# Designing a minibinder against a RelE/ParE family toxin

The target is a bacterial type II toxin-antitoxin system toxin of the RelE/ParE family, possibly one domain of a longer protein. Proteins of this kind are normally held in check by a partner antitoxin.

Target sequence: MTYRLEFTARSKAQLGKLPKNAQVRLAERIAALADDPRPPGSRKIKGHSDCYRIRWGDYRIVYTIVDKDLVVLVVCAGHRREVYERLASMEPTIRQLRREELD

The site lies mainly on the target's helices. Leu15, Val24, Ala27, Ile30 and Ala31 give it a greasy surface, joined by Leu5 and Phe7 from neighboring strands. Charged residues surround this surface: Lys12, Lys20 and Arg25 are positive, Glu28 and Asp35 negative.

The binder is a 76-residue minibinder with two helices facing the target.

Starting design: MKKKKKKSSEELELQELQEKQEKKERKMMLMYQILAEIFIENMLEQEKKGGSLSEKEYEEMLLEFEEMMEELKKKF

Modelled complex:
């Protein structure tokens, strides 16, 4: 079963600010989510709308899973020190986007 | 010269090799698509901040992206 990978504009912008090698490594991990959206090493983030985190080095990707539509939506990315603040500021936006994917 | 050809065993090994290669190619294509989406967003942000990009500036950014993708291909 294969999930469609979607990105918010903000997550793409955040990824583009990372070093090129981090972009490639994170893209590899994101690509693997299409086949397994909850891989070993992923963690659900408590207190947020069904968000999960994967990592490489000091960098993190936060995404949400919409199982009904087979969608993985990448919502933010960044250094481990920054990404959770970014997620907290995006909670209302994530809820809106999830409703649109469920439509 | 004693190659035992097990009809189903060799077919299974060939199928596994083909599936592994197909999965590797799909992964590389997905990574390319992901990195291309990031690149396009970065270009759109540059145009908003600095006005329109010249054709030369656009070509230079594309060349940098292609260089990154060539490095990716060496690892696959």
């Amino acid at each position: 079963m294969t999930y469609r990978l979607e990105f918010t504009a903000r997550s793409k912008a955040q990824l583009g600010k990372l070093p090129k090698n981090a972009q490639v490594r994170l893209a590899e991990r994101i690509a693997a989510l299409a086949d397994d959206p909850r891989p070993p090493g992923s963690r659900k983030i408590k207190g947020h709308s069904d968000c999960y985190r994967i990592r490489w080095g000091d960098y993190r990707i936060v995404y949400t899973i919409v199982d009904k539509d087979l969608v993985v939506l990448v919502v933010c990315a960044g250094h481990r020190r920054e990404v959770y603040e970014r997620l907290a500021s995006m909670e209302p936006t994530i809820r809106q986007l999830r409703r649109e994917e469920l439509d | 010269m004693k190659k035992k050809k097990k009809k189903s065993s060799e077919e299974l090994e060939l199928q596994e090799l083909q599936e592994k290669q197909e999965k590797k190619e799909r992964k590389m294509m997905l990574m390319y698509q992901i990195l291309a989406e990031i690149f396009i967003e970065n270009m759109l942000e540059q145009e908003k901040k600095g006005g329109s990009l010249s054709e030369k500036e656009y070509e230079e950014m594309l060349l940098e992206f292609e260089e990154m993708m060539e490095e990716l291909k060496k690892k696959f």

In the starting design, helix 1 of the binder lays Leu30, Met31, Ile34, Leu35 and Ile38 along the greasy surface. Binder Lys27 forms a salt bridge with target Glu28. Helix 2 adds Met68, against target Lys20 and Val24, and Lys75, which sits near target Arg25 despite their like charges.

Structures and binding outcomes alike are computed from predicted models, not measured. Each design below is compared with the working design, the best so far, which changes only when a design improves on it.

1. The first design carries the mutations Lys23Tyr, Ile34Glu and Ile38Trp, all on helix 1. It is far less likely to bind, by the model, and the complex has no reliably predicted arrangement. Before the change, binder Ile34 nestles among target Phe7, Ala27, Ile30 and Ala31, while Ile38 covers target Leu15. A likely reason for the loss is the negative charge of Glu34 in a greasy pocket, though the three mutations are not separated.

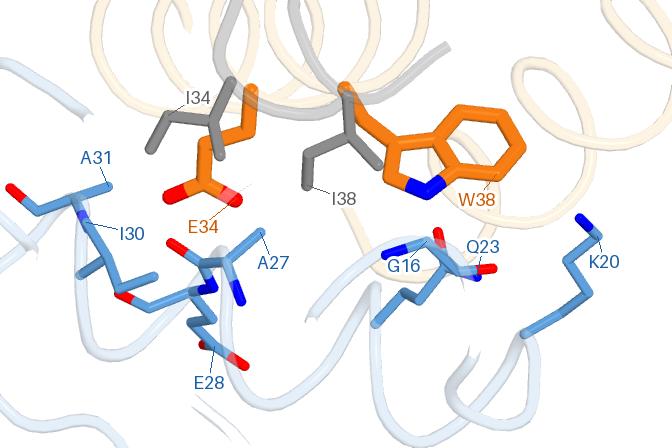
Ile34Glu and Ile38Trp laid onto the earlier pose, with the old side chains gray, the new ones orange and target residues including Ala27, Ile30 and Ala31 blue. The close-ups each come from a single predicted structure, whose polar contacts are dashed; the text goes by what most predictions agree on, which may be fewer bonds.

2. Lys23Asn and Met31Phe come next. This design is predicted to bind much more weakly, again without a dependable pose. In the working design, binder Lys23 only grazes target Asp35, while Met31 rests against target Ala27 and Glu28. Phe31 is rigid and bulky, so it may fit poorly there, but Asn23 also gives up a positive charge near Asp35, and either change could matter.

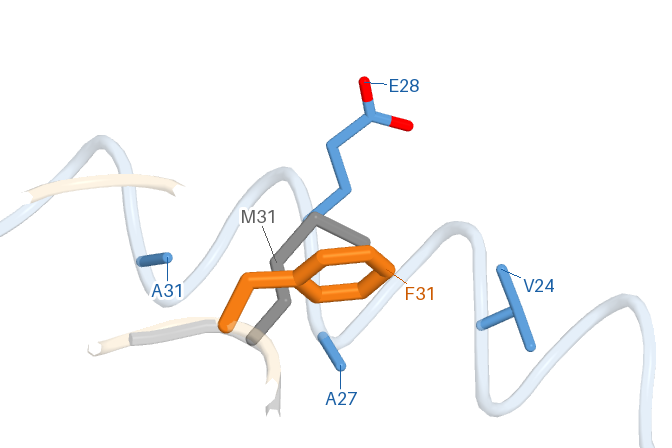
Met31Phe beside target Val24, Ala27, Glu28 and Ala31.

3. With Leu35Lys, Glu37Asp and Ile38Ala, the design is far less likely to bind, by the model, and no trustworthy placement emerges. Binder Leu35 had been seated on target Gln23, Val24 and Ala27, and Ile38 on Leu15. Lys35 brings charge to a largely greasy patch and Ala38 removes bulk, so lost greasy contact probably contributes.

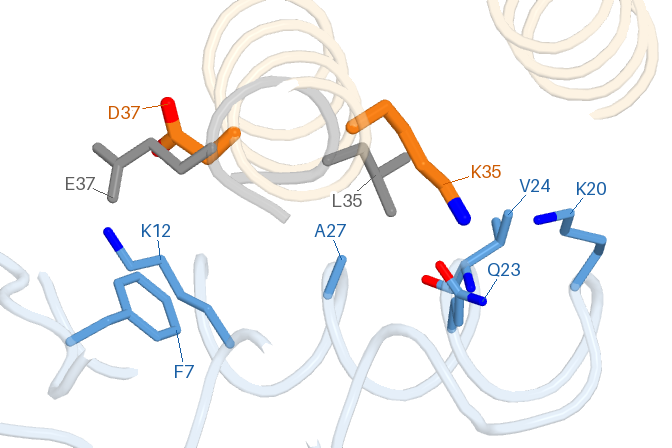
Leu35Lys and Glu37Asp laid onto the earlier pose, near target Phe7, Lys12, Gln23, Val24 and Ala27.

4. Leu35His and Glu37Ala together give a design predicted to bind more weakly, a plain loss rather than a large one. His35 still touches target Gln23, Val24 and Ala27, but it is more polar than leucine, which may make those contacts worth less. Ala37 loses the light touch on target Phe7 and Glu37's negative charge near Lys12. Binder Met68 also loses its hold on target Val24.

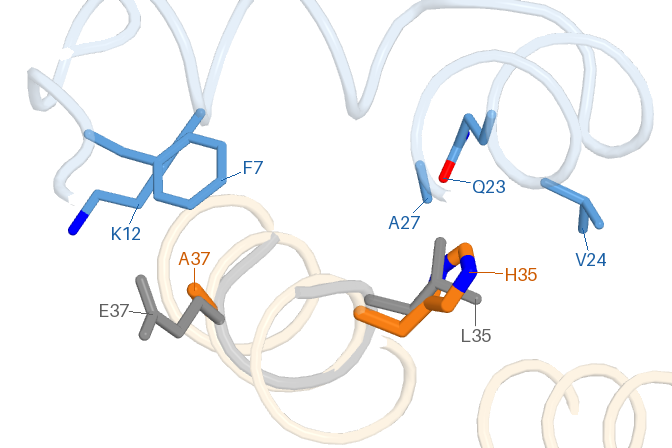
Leu35His and Glu37Ala, with target Phe7, Lys12, Gln23, Val24 and Ala27.

5. Ile34Met, Leu35Val and Glu45Phe are all changes to greasy side chains. The design is predicted to bind much more weakly, and its pose is not reliable. Binder positions 34 and 35 had covered much of the target's greasy strip; the new side chains differ in shape and size, so the fit there may suffer. Glu45 had only a faint contact with target Ala13, and the contribution of Phe45 cannot be isolated.

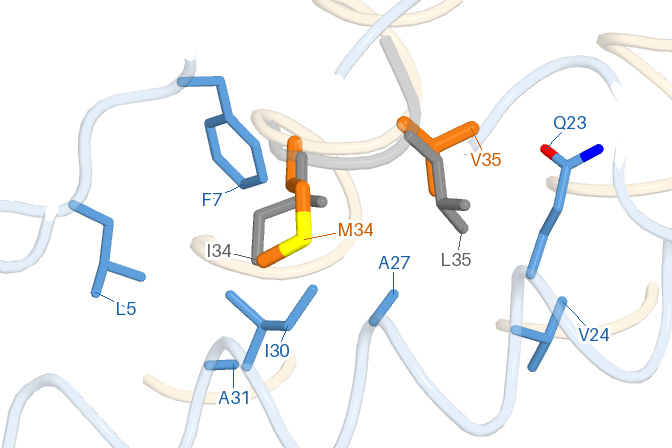
Ile34Met and Leu35Val against target Leu5, Phe7, Val24, Ala27, Ile30 and Ala31.

6. Ile38Phe, Glu45Trp and Lys75Tyr leave predicted binding about the same, so the working design stays in place. Contacts do grow: Phe38 reaches target Phe7 and Lys12 as well as Leu15, and Tyr75 lies against Val24, Arg25 and Glu28, with a hydrogen bond to Arg25. Trp45, however, finds no steady partner. The contacts do not explain why the gains bring no net benefit.

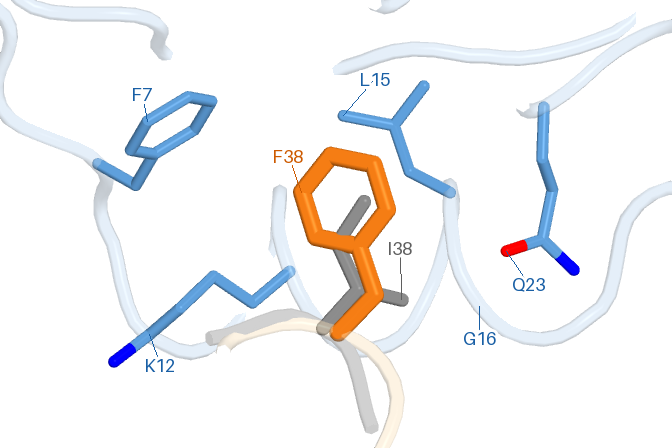
Ile38Phe near target Phe7, Lys12, Leu15, Gly16 and Gln23.

7. Met31Ala and Lys75His are made together, one on each helix. This design is predicted to bind more tightly and becomes the working design, so both mutations are carried forward. Ala31 makes only light contact with target Ala27, Glu28 and Ala31, but binder Lys27 now reaches target Ala32, Met68 reaches Gln23 and Leu72 reaches Val24. His75 rests on target Arg25 and Glu28. A smaller residue at 31 may let the helices settle closer, and losing the lysine's full charge near Arg25 may also help; the pair is not separated.

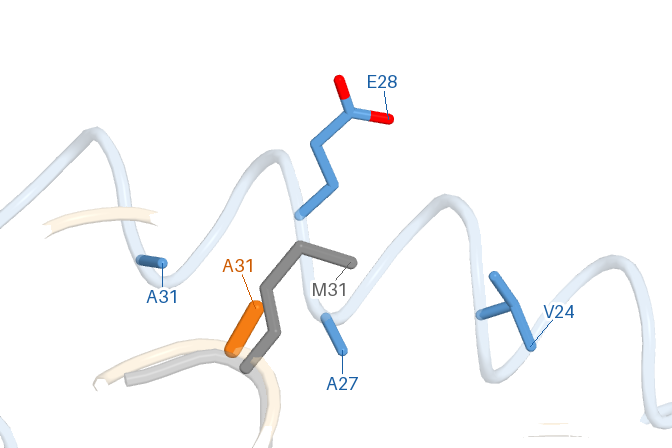
Met31Ala beside target Val24, Ala27, Glu28 and Ala31.

8. Ala31Leu and Glu45Val are tried on that new background. The design is far less likely to bind, by the model. Leu31 gains firmer contact with target Ala27 and Glu28, yet Lys27 loses target Ala32, and Val45 loses the contact Glu45 had made with target Ala13. Leucine's extra bulk may push neighboring contacts away, so a fuller local contact need not mean a better interface.

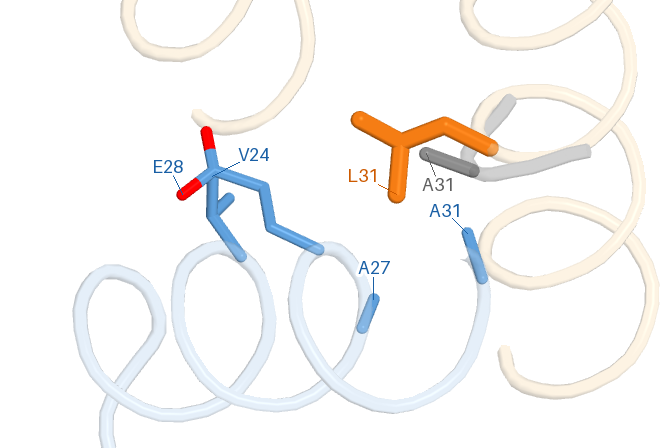
Ala31Leu beside target Val24, Ala27, Glu28 and Ala31.

9. Ile38His, Glu45Ser and Glu71Gln produce a design predicted to bind much more weakly. His38 leaves target Leu15 and sits against Gly16 instead, while Ser45 no longer meets Ala13. Gln71 keeps its predecessor's contact with target Val24. Swapping a greasy side chain for a more polar one opposite Leu15 is a plausible part of the loss.

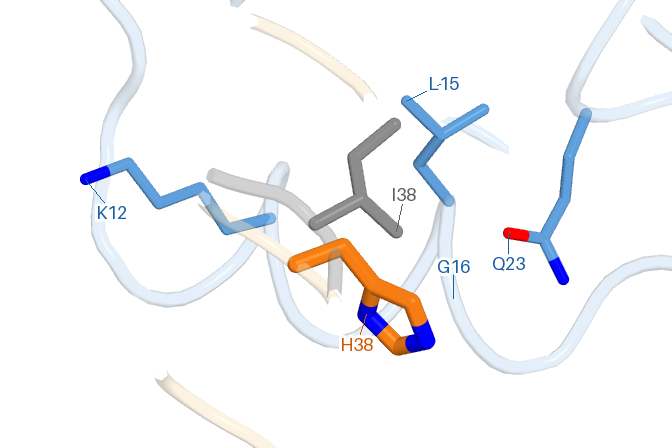
Ile38His near target Lys12, Leu15, Gly16 and Gln23.

10. Ile34Leu, Leu35Phe and Glu64Met keep the center greasy, yet the design is far less likely to bind, by the model. Leu34 holds target Phe7 and Ala27 and adds Leu15, but gives up Ile30 and Ala31. Phe35 touches the same three target residues as Leu35 did, while binder Met68 loses Val24. The difference in side-chain shape may disturb the fit, although Met64, which loses a slight contact with target Lys20, changes too.

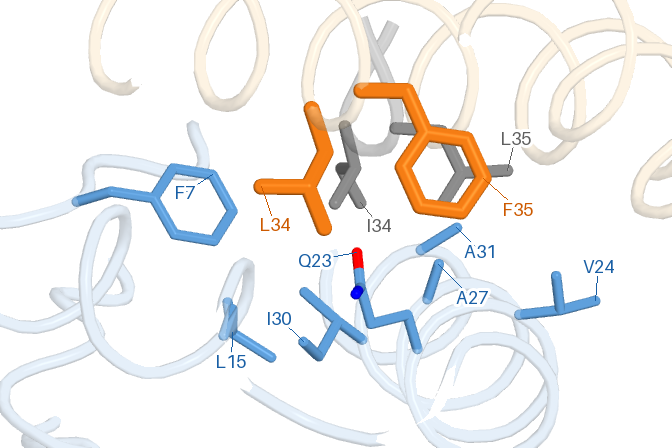
Ile34Leu and Leu35Phe among target Phe7, Leu15, Gln23, Val24, Ala27, Ile30 and Ala31.

11. His75Glu and Phe76Tyr sit at the binder's far end. Predicted binding is essentially unchanged, and the working design is kept. Both new side chains touch the target more lightly: Glu75 at Arg25 and Glu28, Tyr76 at Glu28. In exchange, binder Ala31 sits more firmly on Ala27 and Glu28, and the backbone of Glu71 hydrogen-bonds to target Arg25. Glu75 can attract Arg25 but repel Glu28, which may help explain the balance.

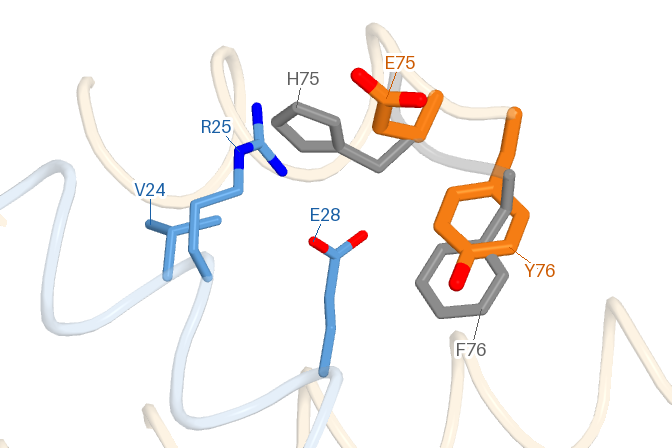
His75Glu and Phe76Tyr around target Val24, Arg25 and Glu28.

12. Ile34Val, Leu35Thr and Glu41Arg bring a large predicted loss of binding, with no dependable pose. The first two mutations shrink side chains in the greasy center, and Thr35 is also more polar. Arg41 replaces a negative residue beside target Lys12 with a positive one, so repulsion is a further suspect. The design does not say which matters most.

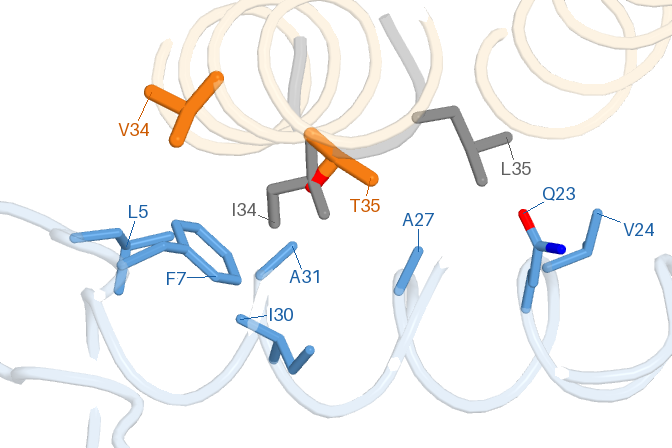
Ile34Val and Leu35Thr near target Leu5, Phe7, Val24, Ala27, Ile30 and Ala31.

13. Leu30Val, Leu35Ser and Ile38Tyr yield a design far less likely to bind, by the model, and its placement is unreliable. Binder Leu30 had met target Ala31, Leu35 had covered Gln23, Val24 and Ala27, and Ile38 had covered Leu15. The small, polar Ser35 probably fills its greasy patch poorly, but all three contact points change at once.

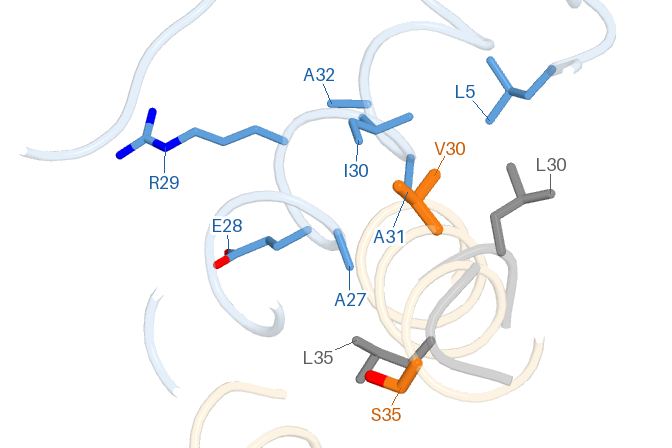
Leu30Val and Leu35Ser laid onto the earlier pose, near target Leu5, Ala27, Glu28, Ile30 and Ala31.

14. Glu37Tyr and Glu64Pro are predicted to weaken binding greatly, and no dependable pose results. Both glutamates had touched the target only lightly, Glu37 at Phe7 and Lys12, Glu64 at Lys20. Proline tends to break helices, so Pro64 may distort helix 2; Tyr37 also removes a negative charge near Lys12.

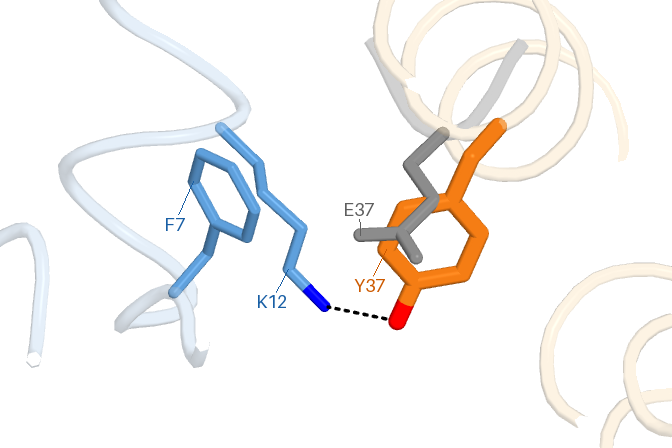
Glu37Tyr beside target Phe7 and Lys12.

15. Arg26Asn, Glu41Pro and Met68Gln together are predicted to bind more weakly. Asn26 loses a faint contact with target Asp35, and Pro41 keeps Lys12 but drops Ala13. Gln68, by contrast, looks well placed: it stays against target Lys20 and Val24 and hydrogen-bonds to Gln23 and to the backbone of Lys20. A proline within helix 1 is a plausible cause of the loss, though Asn26 cannot be excluded.

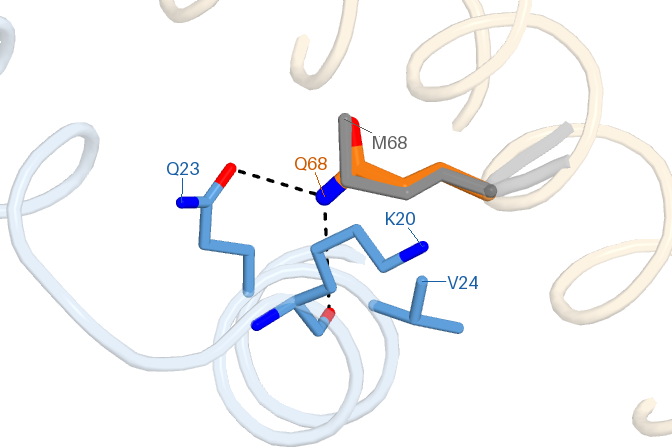
Met68Gln beside target Lys20, Gln23 and Val24.

16. Ala31Val, Leu35Thr and Glu41Ser make a design predicted to bind much more weakly. Val31 gains contact with target Ala27 and Glu28, but Thr35 is left with only a light touch on Ala27. Elsewhere, Lys27 loses target Ala32 and Phe76 loses Glu28. The smaller, more polar Thr35 likely costs greasy contact, but its share is not isolated.

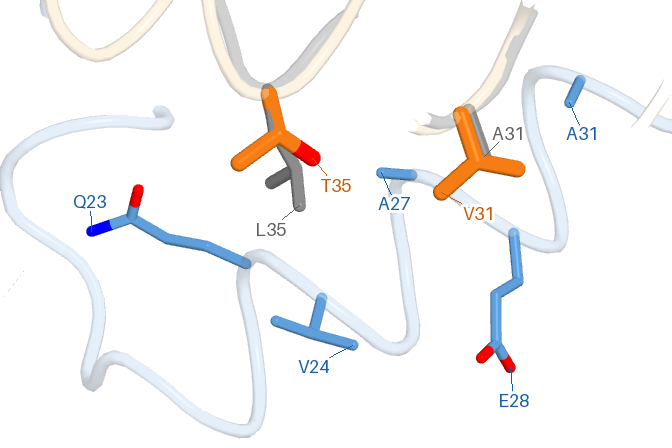
Ala31Val and Leu35Thr beside target Gln23, Val24, Ala27, Glu28 and Ala31.

17. Lys23Arg, Lys27Gln and Ile38Leu are all on helix 1. The design is more likely to bind, by the model, and all three mutations join the working design. Arg23 now lies against target Asp35, of opposite charge. Gln27 stays on Ala31 and Ala32 and adds a hydrogen bond to Asp35. Leu38 spreads from Leu15 to Lys12, Gly16 and Gln23, and binder Glu37 gains a salt bridge with Lys12. These contacts outwardly favor the design, even though Ile34 loses target Ala31; no single mutation can claim the gain.

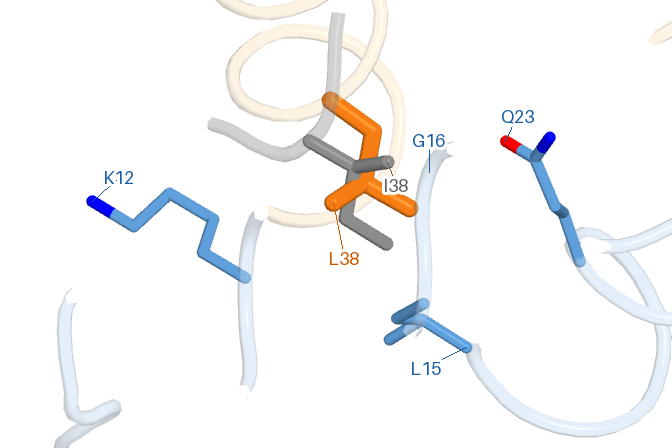
Ile38Leu near target Lys12, Leu15, Gly16 and Gln23.

18. Glu59Asp, Met68Gln and Met69Leu are all on helix 2. This design is predicted to bind more tightly, and the three mutations are carried forward. Positions 59 and 69 have no steady target contact before or after. Gln68 again meets Lys20 and Val24 and hydrogen-bonds to Gln23 and to the Lys20 backbone. Its polar side chain plausibly suits this mixed patch, but the other two mutations may also contribute.

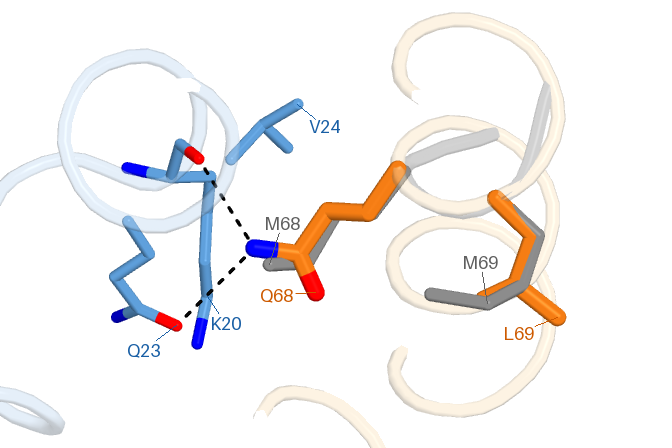
Met68Gln and Met69Leu near target Lys20, Gln23 and Val24.

19. Glu37Met, Phe39Leu and Leu72Val leave predicted binding about the same, so none is adopted. Met37 gains target Phe7 but gives up the salt bridge with Lys12, and Val72 touches Val24 only lightly. Binder Asn42 gains contact and a backbone hydrogen bond with Gly16, while Glu71 trades Val24 for a salt bridge with Arg25. Gains and losses may roughly cancel.

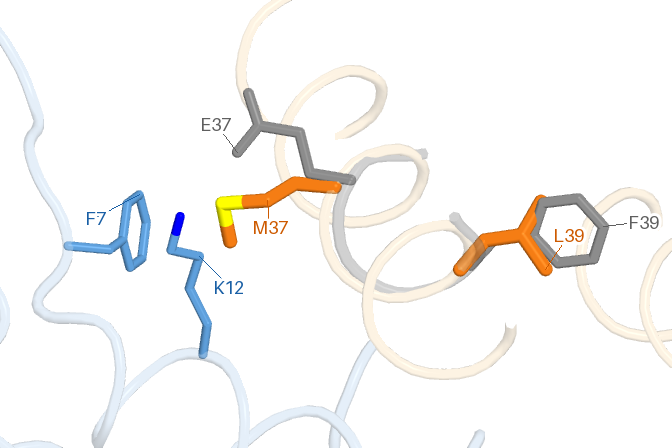
Glu37Met and Phe39Leu beside target Phe7 and Lys12.

The best design overall is the one from paragraph 18. It differs from the start by Lys23Arg, Lys27Gln, Met31Ala, Ile38Leu, Glu59Asp, Met68Gln, Met69Leu and Lys75His, and is predicted to bind far more tightly than the starting design.

Final design: MKKKKKKSSEELELQELQEKQERKERQMMLAYQILAELFIENMLEQEKKGGSLSEKEYDEMLLEFEEQLEELKKHF

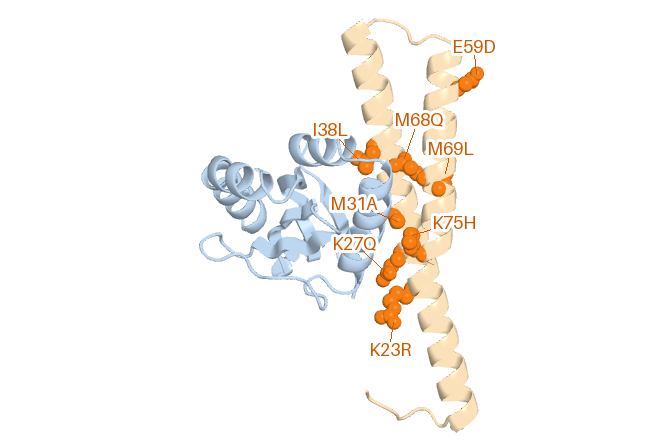
The whole final complex, with the target pale blue, the binder pale orange and the side chains that differ from the start shown as orange spheres.

What this target wants, as far as the predictions go, is a greasy ridge on helix 1 with polar and charged groups placed around it. Binder Leu30, Ile34, Leu35 and Leu38 carry the ridge. Every design that alters Ile34 or Leu35 does worse, even with other greasy side chains, so the predictions favor leaving both alone; other mutations always came along, so the cost of each is uncertain. At 38, leucine appears in a gain and phenylalanine in a tie, while alanine, histidine, tryptophan and tyrosine appear only in losses.

Position 31 appears to favor a small residue: alanine came with a gain, whereas valine, leucine and phenylalanine came with large losses. Near target Asp35, the predictions favor Arg23, Arg26 and Gln27, which offer positive charge or hydrogen bonding. Near target Lys12, Glu37 can form a salt bridge, though methionine there came out even.

On helix 2, Gln68 suits the patch around Lys20, Gln23 and Val24, but it appears in both a loss and a gain, so its company matters. Leu72 adds greasy contact with Val24. His75 sits well between Arg25 and Glu28, though glutamate in its place ties. The predictions advise against charge in the greasy center, bulk at 31 and, more tentatively, proline within either helix.